The target is an endolysin from a tailed bacteriophage (Caudoviricetes), a kind of enzyme that breaks down bacterial cell walls. Its site is a largely hydrophobic surface of helices and strands, bordered by loops.

The target sequence: MTYSFVMEKNIDLMEMIKRYAPCFDKITIHCSADRPKQGKLAEDLKAGHLKKGWSDIGYHLVIERDGTLVLGRPWNRTGAHVKGQNTLNFGICLIGGLNDDTGKAEANFTDDQFNSLRYSLTTLQSILGIKDADVLGHRDRSPDIDGDGIVEEHEWLKQCPCFDVQAKLYS

The starting design, a 63-residue minibinder: GFFENDKGIENSDEMMELMQQLILVLMEAGTYGYDPEVTQEKLNKILKRFKEVEKRDEEILAQ

Folding the sequences together gives this model.
Amino acid sequence: MTYSFVMEKNIDLMEMIKRYAPCFDKITIHCSADRPKQGKLAEDLKAGHLKKGWSDIGYHLVIERDGTLVLGRPWNRTGAHVKGQNTLNFGICLIGGLNDDTGKAEANFTDDQFNSLRYSLTTLQSILGIKDADVLGHRDRSPDIDGDGIVEEHEWLKQCPCFDVQAKLYS
Amino acid sequence: GFFENDKGIENSDEMMELMQQLILVLMEAGTYGYDPEVTQEKLNKILKRFKEVEKRDEEILAQ
Repeated sequence: MTYSFVMEKNIDLMEMIKRYAPCFDKITIHCSADRPKQGKLAEDLKAGHLKKGWSDIGYHLVIERDGTLVLGRPWNRTGAHVKGQNTLNFGICLIGGLNDDTGKAEANFTDDQFNSLRYSLTTLQSILGIKDADVLGHRDRSPDIDGDGIVEEHEWLKQCPCFDVQAKLYS
Repeated sequence: GFFENDKGIENSDEMMELMQQLILVLMEAGTYGYDPEVTQEKLNKILKRFKEVEKRDEEILAQ
């Protein structure tokens, strides 16, 4: 396979990358809250964030419906994707997450998106030294505003990324 | 600008961009099934520029 061939031909590549890699201690998985038939791309997400007055897209990596990986915010910059917890937090966004007909939260990501996500996580976790337990969904990091141990948030913050990250990717 | 990673190595913005490109190439090689020799050529170009920037940044920091 191409990955194995590359790693065999470039024995020191991973150690070089790890030496210069940016600092992150966690990864958060999001969805864009879009209906798949809208055909959104990473450039549309960036445009939306810039229109809100942000300096750049809030996520570090976007995974489009066909599995295409698109770089977002530079990795030496703090993201804007988990209120109060952006520091050292690598943000990955899957385009989708709403049912085409009802607009309700739905884990409607493609097999290509999950394949790209799994491979990206394997590579990123190795390079950045991030443990499986520190890869969570946005809803898993939503603040507990009233301190009762229950995550209280806008309806979306209870849903994003519309699946259980630990169960889906690490069980 | 320059920033320091968690291993104490100071990196320019250009070095960060090159590192992101290298990591992206690795993620794509596993995902897209690119031709191995084309992938290696792409890596070689990025690594060549990496060495140039590494030398430049070291000279700047030594001033």

The binder has two short strands and two helices. The strands meet target R19 and Y20, the first helix runs past target W75 toward S116, and the second lies along target L13 and M16. Every structure and binding verdict here comes from computation rather than measurement.

The first candidate changes binder D13, which grazes target N76 and R77; binder M16, against target P22, W75 and N76; and binder L47, against the target's own M16. Are D13R, M16Q and L47A likely to make the binder stickier? No, predicted binding is about unchanged, so the start remains the working design. The arginine finds no steady partner, the glutamine hydrogen-bonds to target N76 and the alanine meets target L13, perhaps balancing the lost packing.

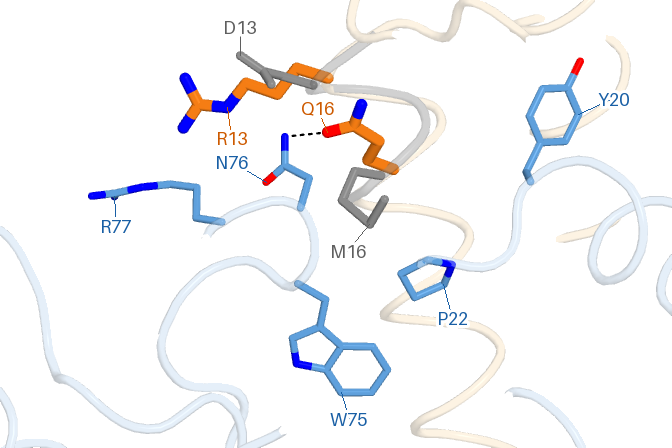
M16Q and D13R near target P22, W75 and N76, with old side chains gray, new ones orange and target residues blue. Here and below, any dashes link polar atoms that lie close in one sampled model; some don't hold up in repeat predictions, and the text doesn't count them.

Binder K7 touches target R19, M27 nestles among target L61, S120, T123 and L124, and E54 hydrogen-bonds to target Y20. Good or bad for binding: K7T, M27H and E54V? Neither, as modelled, and they are set aside. Threonine and valine both contact target Y20, while the histidine's hydrogen bonds to target G67 and S116 may make up for leaving the methionine's pocket.

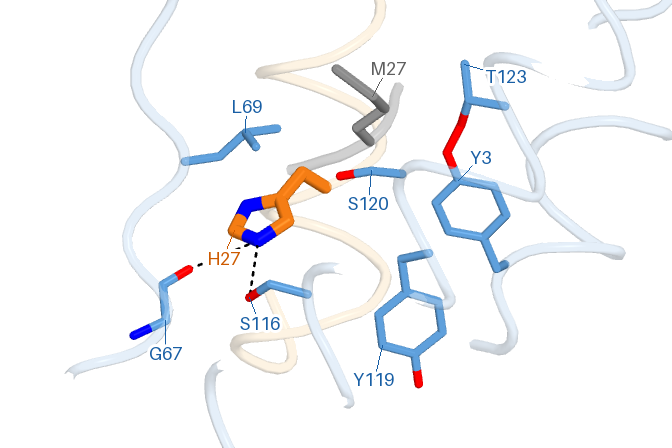
M27H with target G67, L69, S116 and S120.

On the binder's second strand, N11 hydrogen-bonds to the backbone of target Y20. Would the binder bind better or worse after N11V? Better, the prediction says, and it joins the working design. Valine rests against that tyrosine, and binder K7 gains a hydrogen bond to the backbone of target K18. A branched, strand-friendly side chain probably suits this spot beside an aromatic ring.

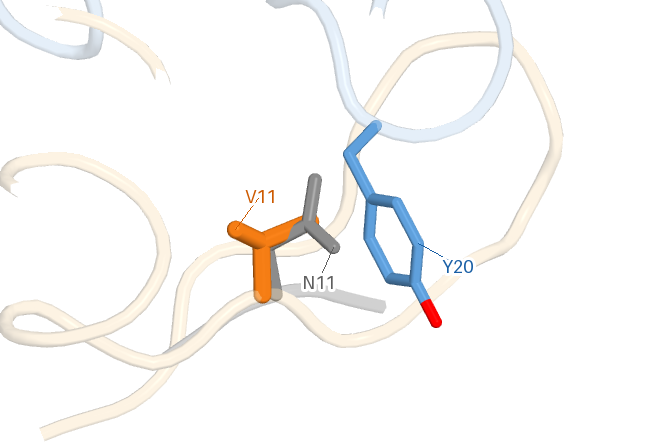
N11V beside target Y20.

F50, on the binder's second helix, leans on target M16 and Y20. Does F50R reduce affinity? No, predicted affinity increases, and the edit is kept. Arginine holds on to target M16, presumably through its hydrocarbon stem, and binder D13 gains a hydrogen bond to target N76. The local contacts offer no clear explanation for the gain.

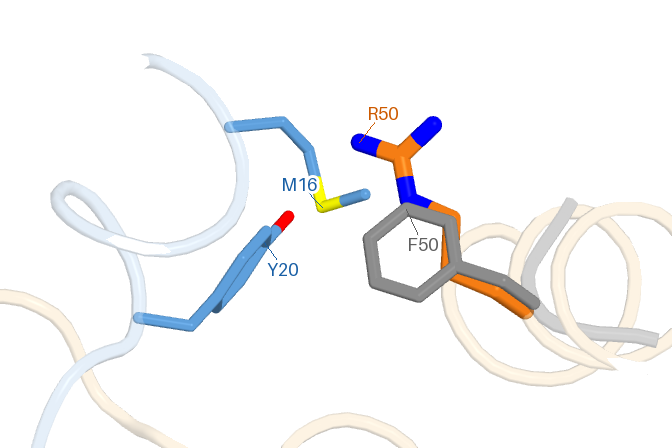
F50R with target M16 and Y20.

In the binder's first helix, Q20 touches target L71, P74 and W75 and hydrogen-bonds to the W75 backbone, while T31 skims target N115, S116 and Y119. Would Q20E with T31A be a step backward? No, a predicted step forward, and both carry on. Glutamate keeps the hydrogen bond. Alanine settles against target S116 and Y119, its backbone bonding to N115. Its small size may let the helix sit closer, though either edit could be responsible.

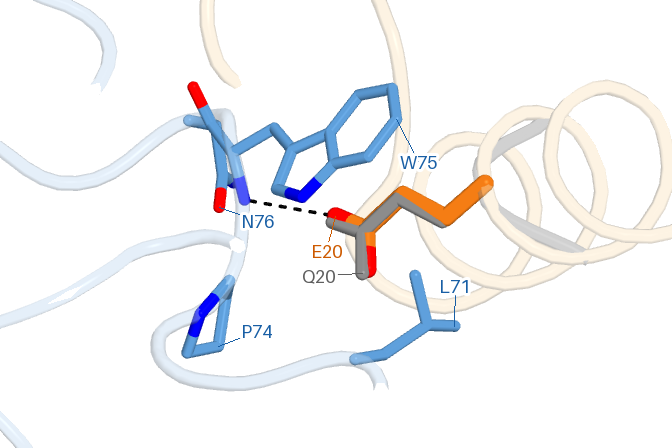
Q20E with target L71, P74 and W75.

Binder E20 now holds target P74 and W75, while E28 and D35 only brush target L69 and T2, respectively. How does binding shift, if at all, with E20P, E28Y and D35I? It shifts sharply downward in the prediction, and the edits are dropped. No reliable bound arrangement emerges. Proline disrupting the first helix is a plausible cause.

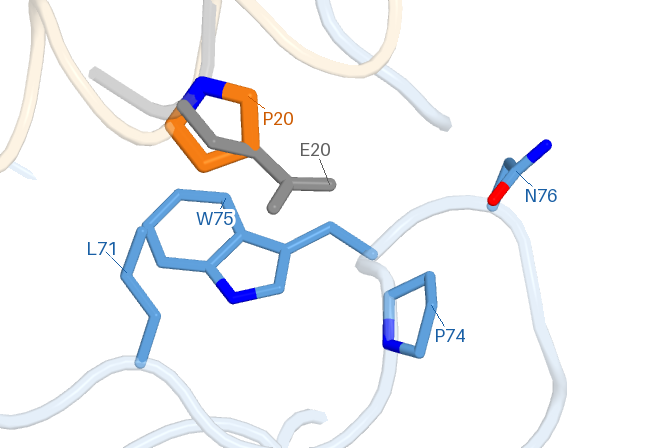
E20P with target P74, W75 and N76.

Binder E20 bonds to target W75, E28 grazes target L69, and R50 lies on target M16. Are E20D, E28D and R50E likely to make the binder stickier? No, it is expected to be less sticky. All three contacts survive, but binder I9 loses target Y20 and binder D13 loses target N76. Shorter acids or the reversed charge may unsettle the fit.

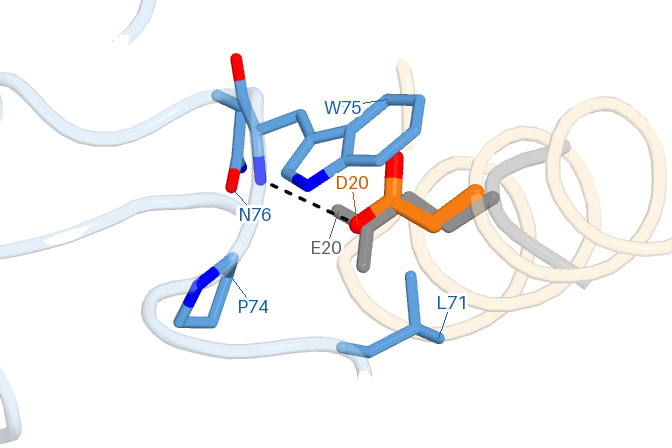
E20D beside target L71, P74 and W75.

Midway along the binder's first helix, I23 sits among target I17, W75 and I127. Good or bad for binding: I23M? Neither, by the prediction, so isoleucine stays. Methionine keeps those partners and also reaches target T123 and L124, suggesting that either greasy side chain covers this patch adequately.

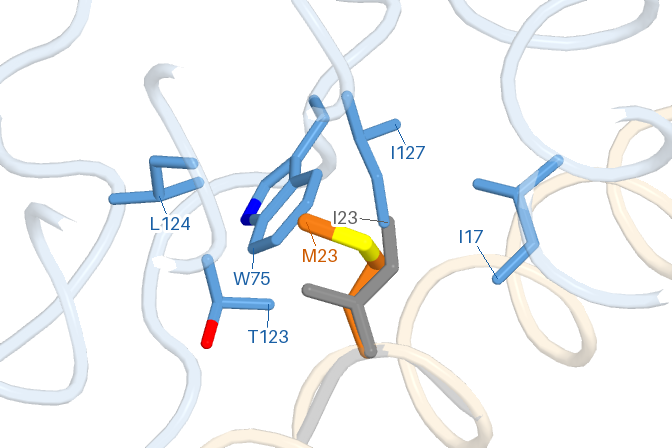
I23M among target I17, W75, T123, L124 and I127.

Three binder residues hydrogen-bond to target backbone: N5 to R19 and Y20, E20 to W75, and Y32 to L69. Would the binder bind better or worse after N5E, E20Q and Y32N? Far worse, as computed. Glutamine preserves its bond, but the other two new residues have no lasting contact. Losing anchors at both ends of the site is the likely cost.

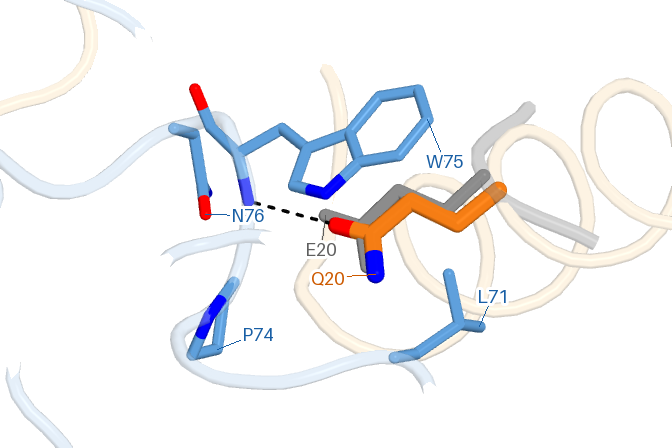
E20Q with target L71, P74 and W75.

Binder E20 and I23 both press on target W75, and Q40, in the binder's second helix, hydrogen-bonds to target N10. Do E20V, I23Y and Q40Y reduce affinity? Yes, predicted affinity falls steeply. The binder shifts position, its residues 20 and 40 lose steady contact, and its Y23 retains only target I17 and I127. Valine's side chain cannot hydrogen-bond, and the ring at 23 may be too bulky.

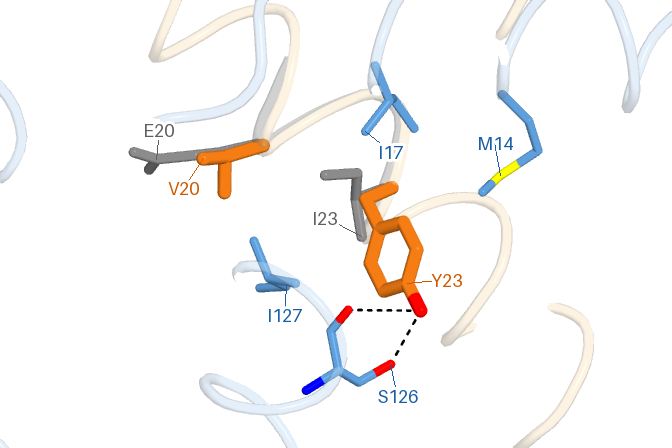
I23Y and E20V near target I17 and I127, with the old binder laid onto the new pose.

In the binder's strand region, N5 bonds to the backbone of target R19 and Y20, I9 rests on the same pair, and D6 touches target C23. Would N5M, D6W and I9R be a step backward? Yes, modelled binding worsens. Tryptophan spreads over target Y20, A21, P22 and N76, but the methionine and arginine hardly engage. The added packing apparently cannot replace what is lost.

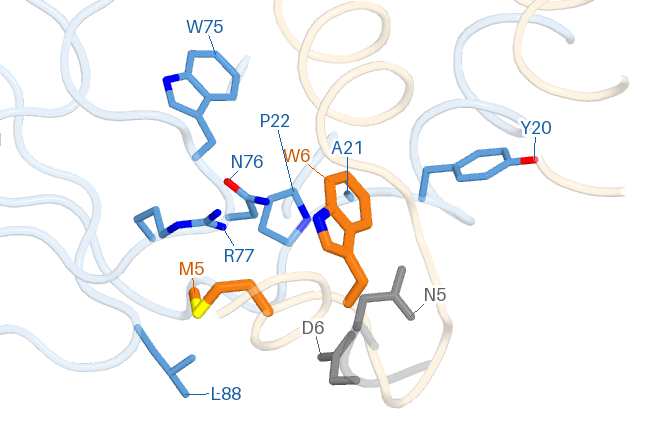
D6W and N5M near target Y20, P22 and N76, with the old binder laid onto the new pose.

The next candidate alters binder N5 and E20, both bonded to target backbone, and E28, at the fringe of target L69. How does binding shift with N5Y, E20Q and E28Q? Downward, in the prediction. Both glutamines keep the old contacts, while tyrosine trades hydrogen bonds for packing against target Y20, A21 and P22. That trade may be costly, as may the lost charges.

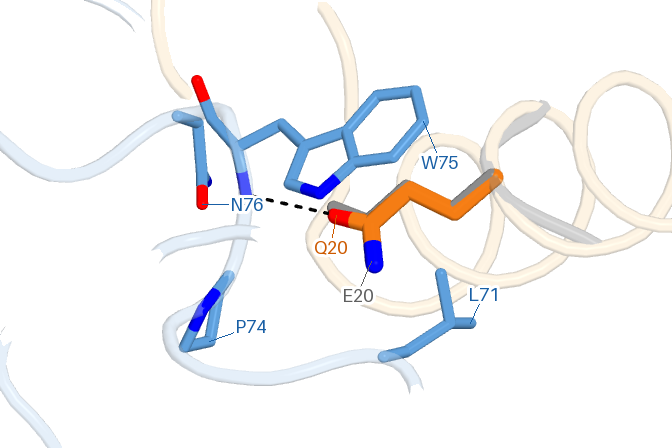
E20Q beside target P74, W75 and N76.

Binder M27 fills the pocket by target L61 and L124, A31 lies snug against target S116 and Y119, and D35 skims target T2. Are M27R, A31H and D35H likely to make the binder stickier? No, it is predicted to be far less sticky, with no dependable placement on the target. Burying a charge at 27 and crowding position 31 are both reasonable suspects.

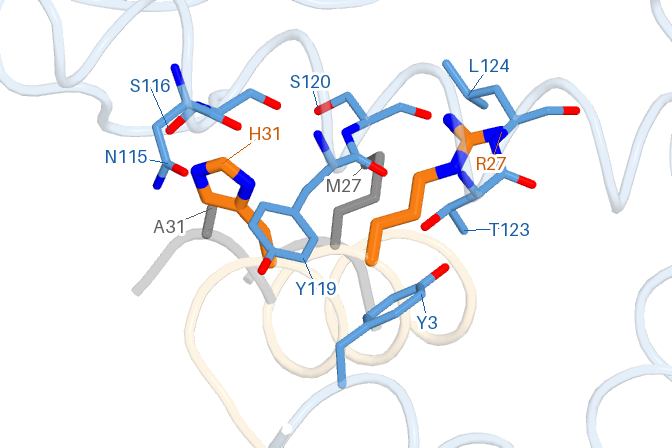
M27R and A31H near target S116, Y119 and L124, with the variant laid onto the earlier design's pose.

Binder N5, the first strand's link to the backbone of target R19 and Y20, now changes alone. Good or bad for binding: N5E? Bad, as modelled. Glutamate finds no stable partner, and binder D6 and I9 lose target C23 and Y20, respectively. Asparagine's amide can donate hydrogen bonds, which a carboxylate cannot, and it probably pins this region in place.

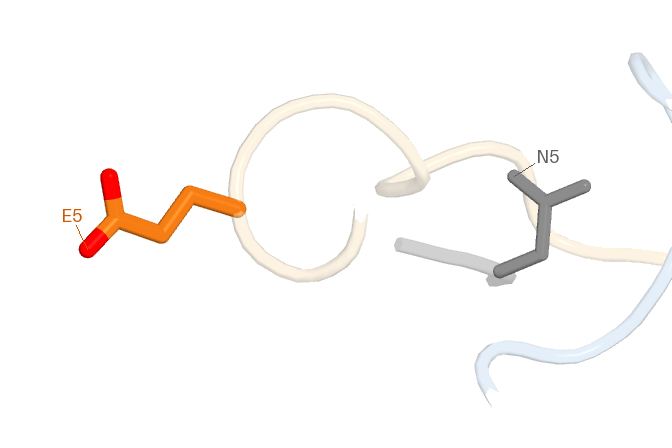
N5E, with the old binder laid onto the new pose and no target residue close enough to draw.

Alongside N5 and its backbone bonds, this candidate changes binder L26, loosely near target V6, M7 and M14, and binder P36, on target T2. Would the binder bind better or worse after N5L, L26M and P36Y? Worse, the prediction suggests. Leucine meets target Y20 and P22, methionine closes on those three neighbours, and tyrosine reaches target M1, F5 and K9. Again, packing seems a poor substitute for the asparagine's bonds.

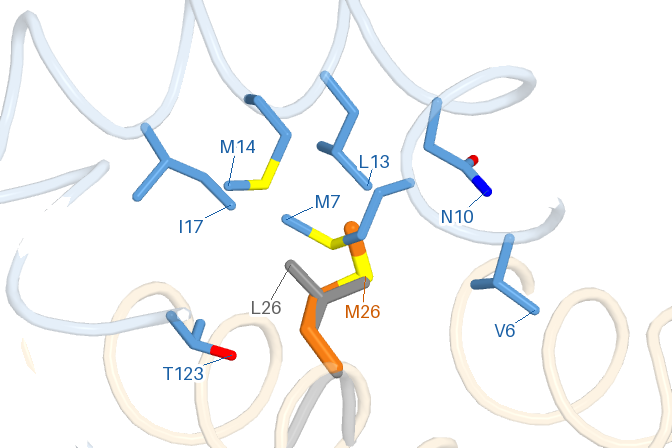
L26M among target V6, M7 and M14.

Binder E20 bonds to target W75, E28 brushes target L69, and G30 lightly meets target Y3 and Y119. Do E20N, E28L and G30S reduce affinity? Yes, computed affinity drops a long way. Serine gains a hydrogen bond to target T123 and leucine stays peripheral, but asparagine misses the W75 backbone. That loss may matter most, though the edits cannot be separated.

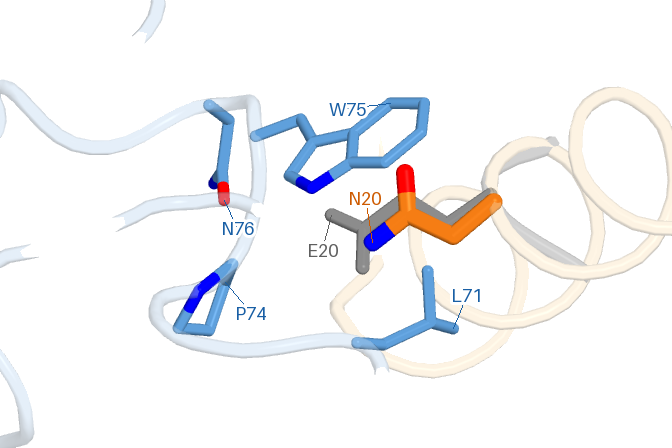
E20N with target L71, P74 and W75.

Binder E20 sits on target P74 and W75, A29 grazes target T2, and A31 fits against target N115, S116 and Y119. Would E20Q, A29E and A31R be a step backward? Yes, predicted binding worsens. Glutamine keeps the W75 bond and glutamate reaches target Y119. Arginine bonds to the backbone of target D66 and G67, while binder Y32 loses target T68 and L69, perhaps displaced by its long new neighbour.

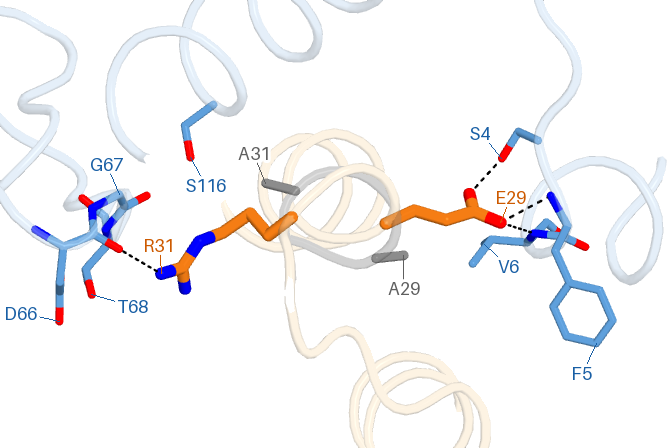
A31R and A29E near target D66, G67, T68 and S116.

F3, on the binder's first strand, covers target P22 and N76. How does binding shift, if at all, with F3I? It hardly shifts in the prediction, and the working design keeps phenylalanine. Isoleucine touches only N76, so the ring's contact with P22 looks dispensable.

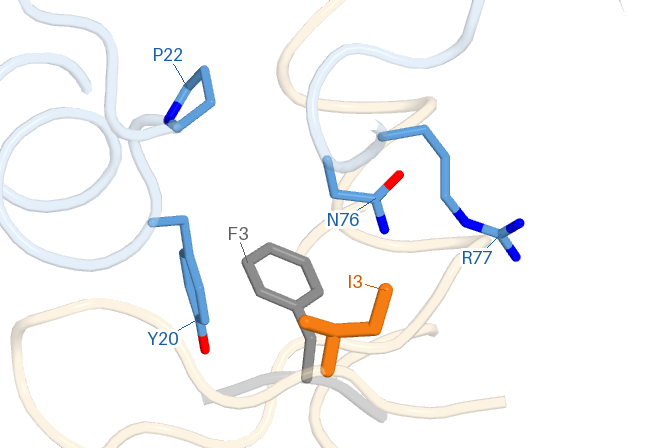
F3I beside target P22 and N76.

Binder I9 lies across target R19 and Y20, D35 skims target T2, and R50 rests on target M16. Are I9R, D35S and R50M likely to make the binder stickier? Yes, it is predicted to be stickier, and all three are kept. Arginine retains both partners despite the like charge of target R19, and serine makes no steady contact. Binder M50 and L47 both meet target M16, and binder K51 reaches target D12. Better hydrophobic packing along the second helix may outweigh the repulsion, but no edit is isolated.

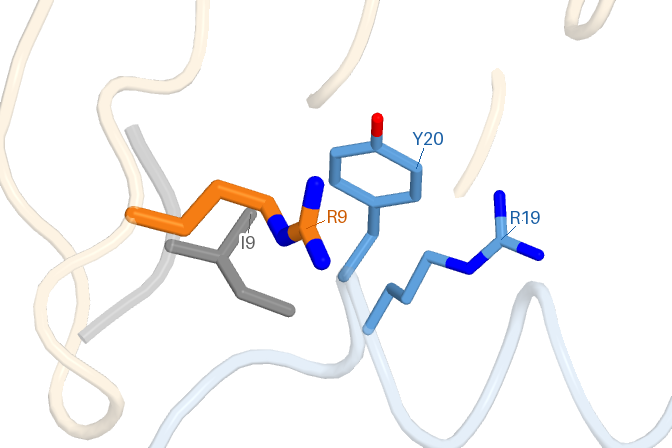
I9R with target R19 and Y20.

That candidate is the best overall, with far better predicted binding than the start. It carries I9R, N11V, Q20E, T31A, D35S and F50M.

Its sequence: GFFENDKGREVSDEMMELMEQLILVLMEAGAYGYSPEVTQEKLNKILKRMKEVEKRDEEILAQ

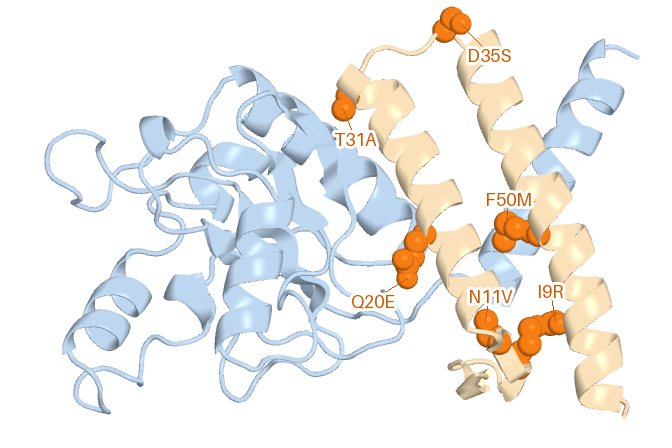
The whole final complex, with the target pale blue, the binder pale orange and side chains that differ from the start as orange spheres.

Against this target, the predictions favor a hydrophobic centre flanked by hydrogen bonds to the target's backbone. Binder M19, I23, L24 and M27 form that centre, covering target I17, W75, L69 and L124. Position 23 accepts isoleucine or methionine. Around it, the favored anchors are asparagine at 5 for target R19, glutamate at 20 for target W75, and tyrosine at 32 for target L69. The evidence is cleanest for N5, where a lone edit lowers predicted binding.

The predictions also favor valine at binder position 11, against target Y20, and a small residue at 31, beside target S116 and Y119. At 50, a long, flexible side chain such as methionine or arginine suits target M16.

They argue against swapping the anchors' hydrogen bonds for extra packing. With less certainty, since these edits come in groups, they also disfavor proline within the first helix, shorter side chains at 20, tyrosine at 23, arginine in the pocket at 27 and bulky residues at 31.